# Side-chain swaps in a minibinder against RuvX

The target was the Holliday junction resolvase RuvX from Flavobacteriaceae.

Target sequence: MRTIGIRANPKEIFFAVIEQNKGENTVLVIDKLILPISLSTPDKLNFIRKTIIDIINQYQVTKAGIKITEGNAQSISIERVSIEAVIQELFSSCSVQKYFGGNISKISRLLCIGNNGDFKKIVSGEQIPIGLEFLKDNNDQEREAVLSALAALNL

Starting binder sequence: SLTPPRKTANRPAGGFTNVPRHAVDRAYQEGYLSDEEYAELSGRVDALEEIAENLPDGTAEEYEDLFLQHKALRREAFAIIDAAEAAQ

This is the structural model for those sequences.
Amino acid sequence: MRTIGIRANPKEIFFAVIEQNKGENTVLVIDKLILPISLSTPDKLNFIRKTIIDIINQYQVTKAGIKITEGNAQSISIERVSIEAVIQELFSSCSVQKYFGGNISKISRLLCIGNNGDFKKIVSGEQIPIGLEFLKDNNDQEREAVLSALAALNL
Amino acid sequence: SLTPPRKTANRPAGGFTNVPRHAVDRAYQEGYLSDEEYAELSGRVDALEEIAENLPDGTAEEYEDLFLQHKALRREAFAIIDAAEAAQ
């Protein structure tokens, strides 16, 4: 069984794919999609949609999660929100059987992390749990993508 | 615990993923590619990455063509992996 976790910004879409096999969890990939700067908004969103669906199909992903913009954030990027909406839409139009779009609280609950502060310390690299030490070599958005893919295992 | 991913070479520039690089490197690491096959496929990934780096202001048609080439190479690498693992 395989999951994808996604963390988007207007320039890059970070994703991680995790395989659970016989009780073992393995990260198959941590990567990003770099968005073409020259495409118009409709062509850019179409490019994102078809590329992410293609990745989901190739890895045979059946569960997916995306970390989304907080509804009450002080600064909201319309472009990031549009990208997040397209990605959530594509979850319902491909082989994905279960999915979430969620904030820090939702991801923390799916991971059984006791509070949002502990989640943030993992993302920042300040306090990475035993068994996840390799994540210290990644950046914040890569770590969020991995945590979202882990959270999706519990859907 | 969580097993980390296999290391791969460079990340692509110019609006694409490193998924074809991951797939080709994995096929080689698992022993599914000869040295000659790896050199050929890796060279094709290098060519795509070079095109992507030099296409920052590409047209929608140029990106679609690059996307199709990227997809074809990725599918080729995964087909080799799938065939080898099905035979085990």

All structures and binding outcomes described here were estimated by computation, and none has been measured.

## The binder's N-terminal loop

The L2P design was predicted to bind about as well as the starting binder and was not kept. Leucine had lain against target I18, N25, T26, V27, L132, F134 and L150, whereas proline reached only N25, L132 and F134. Full coverage of this largely hydrophobic patch thus seemed unnecessary.

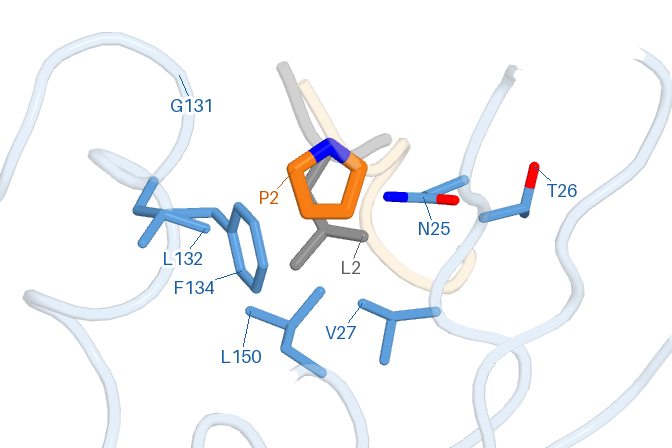
L2P near target N25, L132 and F134, with the old side chain gray, the new one orange and target residues blue. The close-ups each come from a single predicted structure, whose polar contacts are dashed; the description keeps to bonds found in a majority of the models.

R11Y/E64D brought no predicted change in binding, and the starting binder was retained. Tyrosine gave up the salt bridges from R11 to target D31 and E142 and found no lasting partner, suggesting that they mattered little. In helix 3, the shorter D64 preserved the salt bridge to target K50.

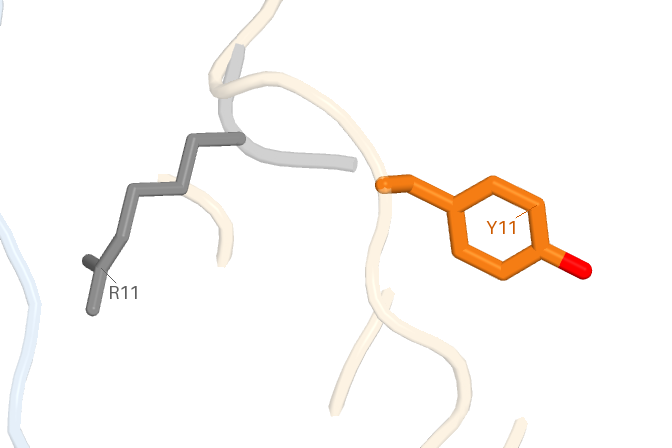
R11Y, with the old binder laid onto the new pose and no target residue close enough to draw.

In predicted binding, L2I/P56N was an improvement, and it became the best design so far. Isoleucine met target N25, L132, F134 and L150, only part of leucine's footprint. Loop position 56 merely grazed target I37 and S38 before and after. These contacts did not explain the gain, and neither swap could be credited alone.

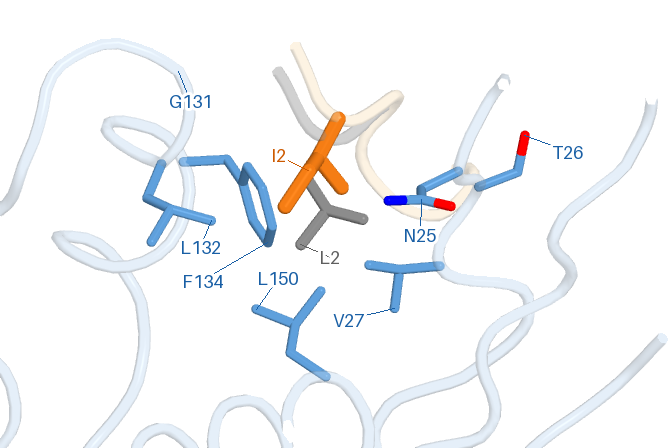
L2I near target N25, L132, F134 and L150.

## Helix 3 and the long loop

F16W/F67N was modelled to bind far more loosely than the best design so far, with no reliable placement on the target. Binder F16 had rested on target F47 and shared a backbone hydrogen bond with I34, while F67 in helix 3 had covered target K50, T51 and D54. Tryptophan may have crowded the loop, or the small, polar asparagine may have been a poor substitute for the ring.

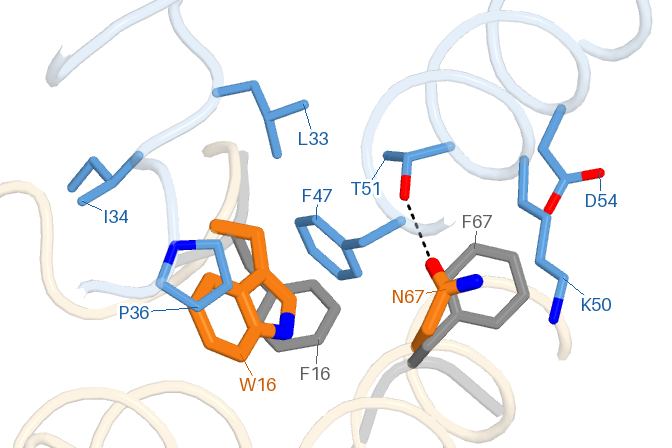
F16W/F67N near target I34, F47, K50, T51 and D54.

The model estimated that A13R/F67L greatly diminished binding, again leaving the complex uncertain. Binder A13 had only brushed target I34. Both designs lacking F67 had fared badly, hinting that even hydrophobic leucine could not replace its broad face, although each carried a second swap that might have been responsible.

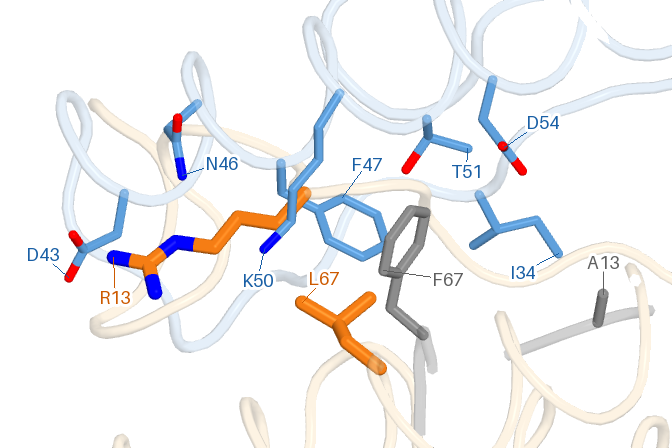
A13R/F67L laid onto the earlier pose, near target I34, F47, K50, T51 and D54.

With P5L, affinity was expected to fall. Binder P5 had sat on target V27, I30 and F134. Leucine left I30, added I18, N25, L132 and L150, and formed a backbone hydrogen bond with G131. The extra contacts did not help, perhaps because proline's rigid ring had been holding the loop in a favorable shape.

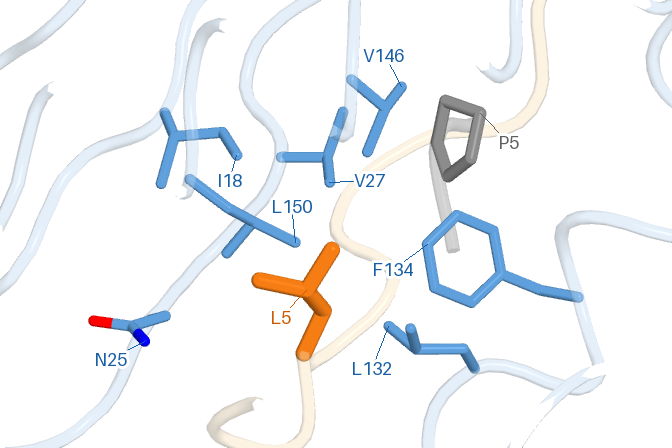
P5L near target I18, V27, L132, F134 and L150, with the old binder laid onto the new pose.

The P5L/F78L design was predicted to bind much worse than the best design so far and could not be docked with confidence. Besides changing P5, it removed a helix 3 ring that had lain on target Q58 and Y59. Since P5L alone had cost less, leucine at 78 probably added to the damage in this combination.

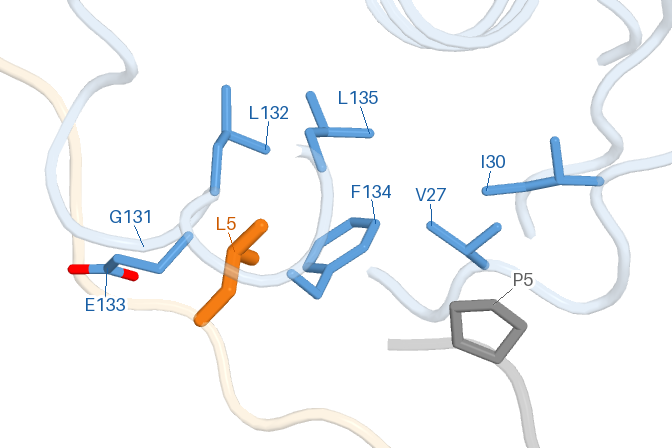
P5L laid onto the earlier pose, near target V27, I30 and F134.

E64N/K71E was a large regression in the predictions and yielded no dependable pose. Binder E64 had formed a salt bridge with target K50, and binder K71 another with target D54. The swaps neutralized one partner and reversed the other's charge, plausibly introducing repulsion from D54, though their effects were not separated.

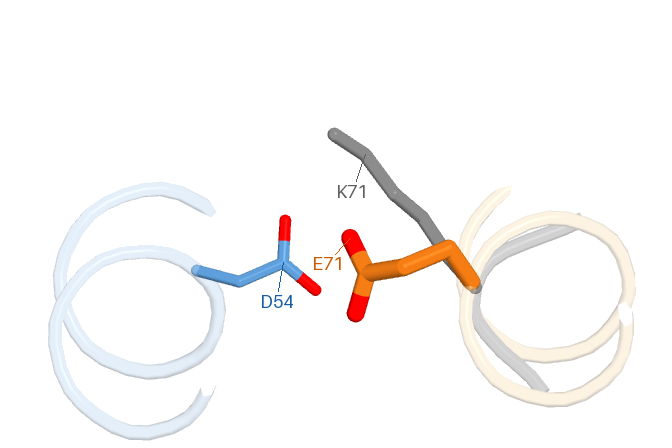
K71E laid onto the earlier pose, beside target D54.

## The loop along target I34 and the end of helix 3

In computed binding, G14P/F16L was a large improvement, and both swaps were carried forward. Proline settled against target I34, which glycine had scarcely reached. Leucine lost the contact of F16 with target F47 and its backbone bond to I34, only skimming K32, L33 and I34, while binder Y63 gained contact with F47. A stiffer loop or better access for Y63 might have helped, but neither swap was tried alone.

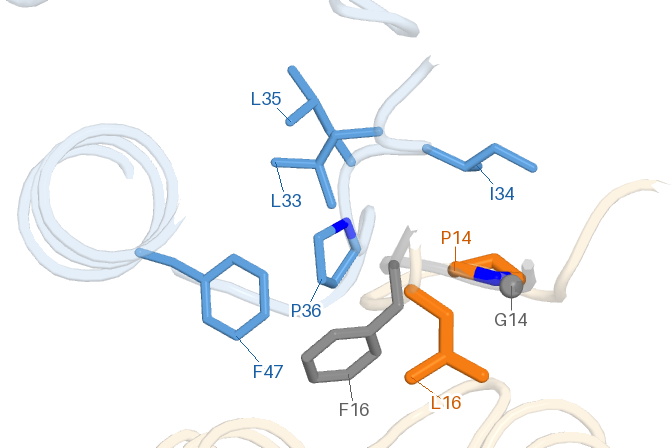
G14P/F16L near target L33, I34, P36 and F47.

G15T/F78R was modelled to bind far more loosely than the new best design. Binder G15 had shared a backbone hydrogen bond with target I34, which threonine lost. Arginine still touched target Q58 but left Y59 and brought its positive charge near target R2. Either change could have hurt, and new hydrogen bonds from binder T17 to target D31 and K32 did not compensate.

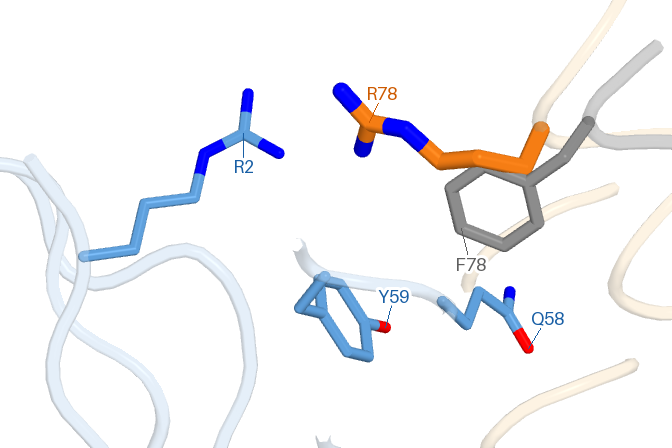
F78R near target R2, Q58 and Y59.

The model estimated that P14F/F78N sharply diminished binding. Phenylalanine at 14 extended from target I34 to P36 and I37, while N78 traded packing on target Q58 and Y59 for a hydrogen bond to Q58. The salt bridge from binder K71 to target D54 also disappeared. Losing proline's restraint on the loop may have outweighed the added surface, but N78 could also have contributed.

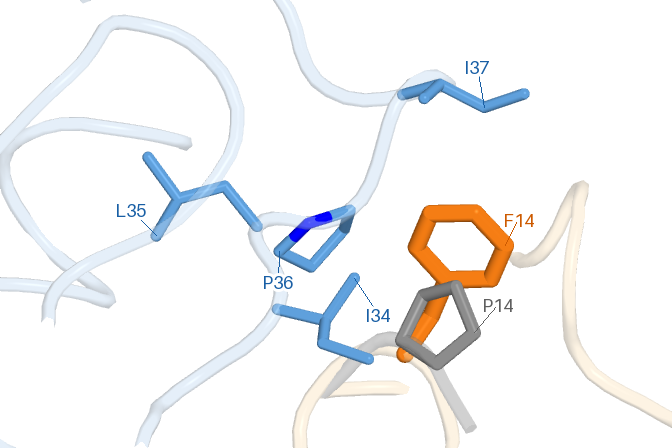
P14F near target I34, P36 and I37.

## The face of helix 3 and its neighboring loops

With Y63W, affinity was expected to rise, and the swap joined the best design so far. Tryptophan kept tyrosine's packing on target P36, L39 and F47 and added a hydrogen bond to S38. A larger ring bearing a hydrogen-bond donor apparently suited this hydrophobic patch and its polar edge, even though binder P14, T17 and V19 each lost a contact.

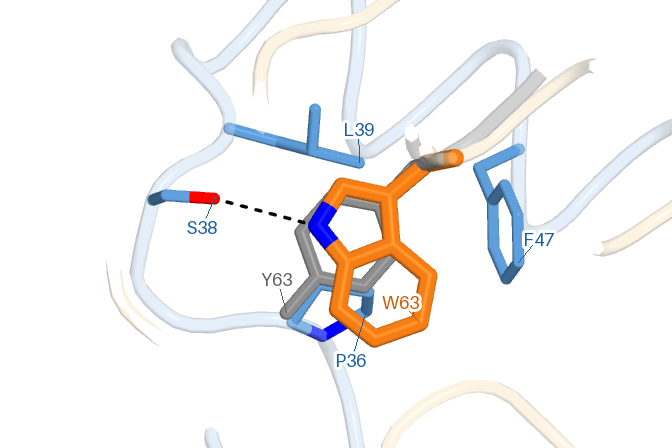
Y63W near target P36, S38, L39 and F47.

The F78Q design was predicted to bind as well as the best design so far and was not adopted. Glutamine replaced the ring's packing on target Q58 and Y59 with a hydrogen bond to Q58. Binder R11 and P12 gained contact with target I34, while K71 lost its salt bridge. An aromatic at 78 was therefore dispensable here, so losing it did not by itself explain the earlier paired setbacks.

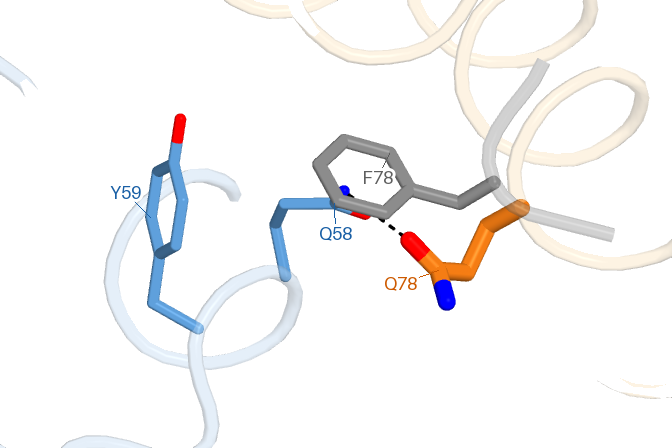
F78Q near target Q58 and Y59.

G58E, in the loop before helix 3, was a regression in the predictions. Its backbone hydrogen bond to target S38 survived, and the glutamate side chain found no partner. The contacts offered little explanation, although glycine may have allowed a turn that other residues adopt less readily.

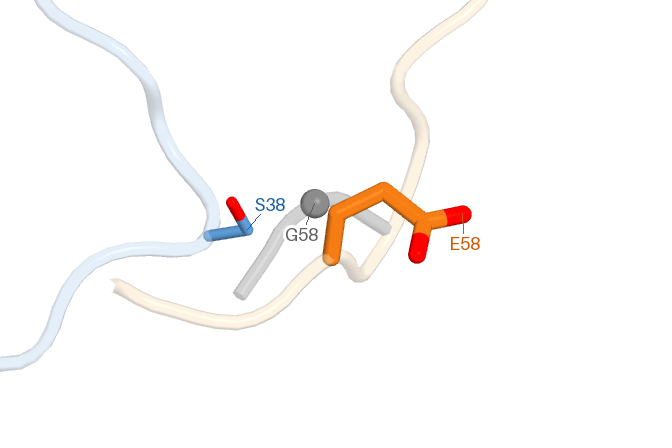
G58E beside target S38.

In modelled binding, G15Y/W63E was a large step backward, and no trustworthy complex emerged. It put a bulky ring where binder G15 had bonded to the backbone of target I34, and a charge where W63 had covered target P36, L39 and F47. Both seemed poor chemical matches, but the loss could not be assigned to either.

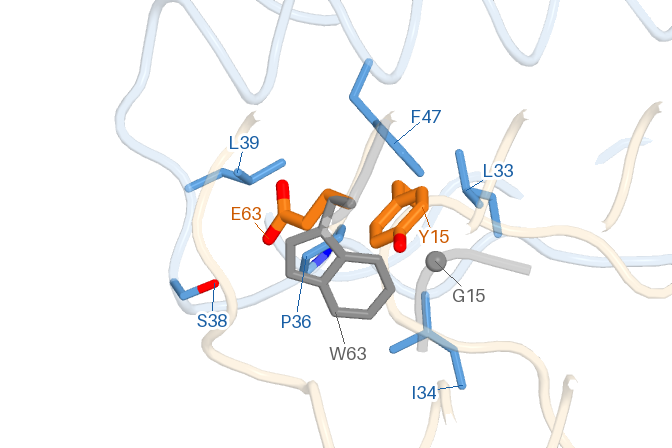
G15Y/W63E laid onto the earlier pose, near target I34, P36, L39 and F47.

## The target surface around D54

I2K/R74M was predicted to bind much like the best design so far and was not kept. Lysine made no persistent contact, and binder T3 lost its backbone bonds to target N25 and V27. In helix 3, methionine gave up the salt bridge from R74 to target D54 and its hydrogen bond to Q58, resting instead against D54, I55 and Q58. Both positions may have been tolerant, or a gain at one may have masked a loss at the other.

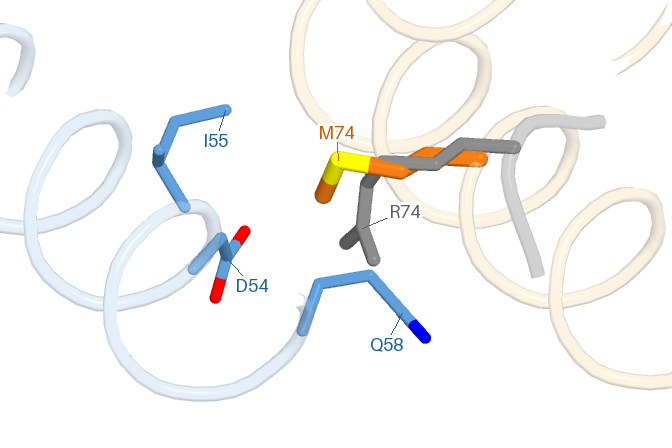
R74M near target D54, I55 and Q58.

The model estimated that R74E diminished binding. Glutamate still lay against target Q58, but lost the hydrogen bond and placed a negative charge beside D54. Since neutral methionine had been tolerated in the paired design, repulsion seemed a likelier cause than the missing salt bridge alone.

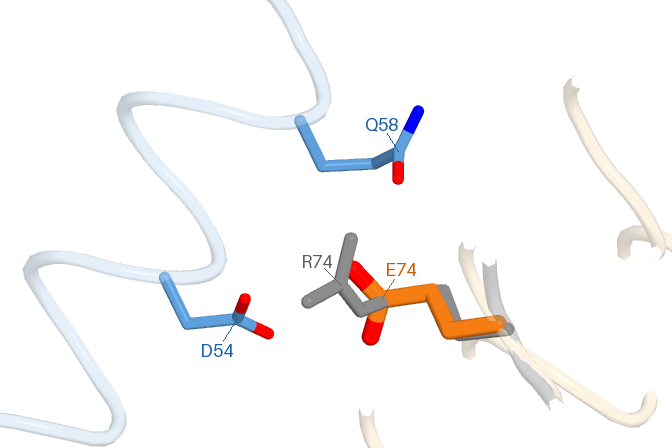
R74E near target D54 and Q58.

## What the predictions favor at this interface

The best design overall carried L2I/G14P/F16L/P56N/Y63W. It had a confidently modelled interface and was predicted to bind far better than the starting binder.

Final binder sequence: SITPPRKTANRPAPGLTNVPRHAVDRAYQEGYLSDEEYAELSGRVDALEEIAENLNDGTAEEWEDLFLQHKALRREAFAIIDAAEAAQ

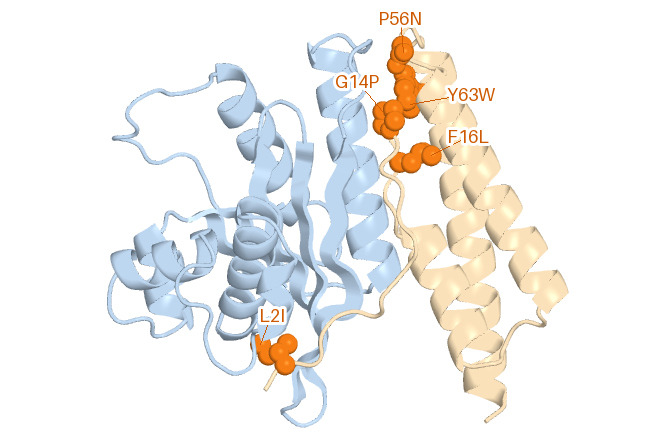
The final complex, with the target pale blue, the binder pale orange and side chains that differ from the start shown as orange spheres.

Along the target's strands, the predictions favored a binder loop with proline at 5, against V27, I30 and F134, and the P14/L16 pair flanking a glycine at 15 that bonded to the backbone of I34. Binder T17, V19 and H22, never varied, covered target F15, I55, Y59 and V29. Binder positions 2 and 11 appeared forgiving.

In helix 3, the predictions favored tryptophan at 63 over target P36, L39 and F47, with a hydrogen bond to S38, and glycine at 58 in the preceding loop. Paired swaps supported, less firmly, phenylalanine at 67, an acidic residue at 64 facing target K50, and lysine at 71 facing target D54. Position 74 accepted arginine or, in one pairing, methionine, and position 78 accepted phenylalanine or glutamine.

The predictions argued against negative charge beside target D54 and against replacing binder P5 or G58 merely to add a larger side chain. More tentatively, they disfavored positive charge near target R2, bulk at binder position 15 and a charged residue at binder position 63.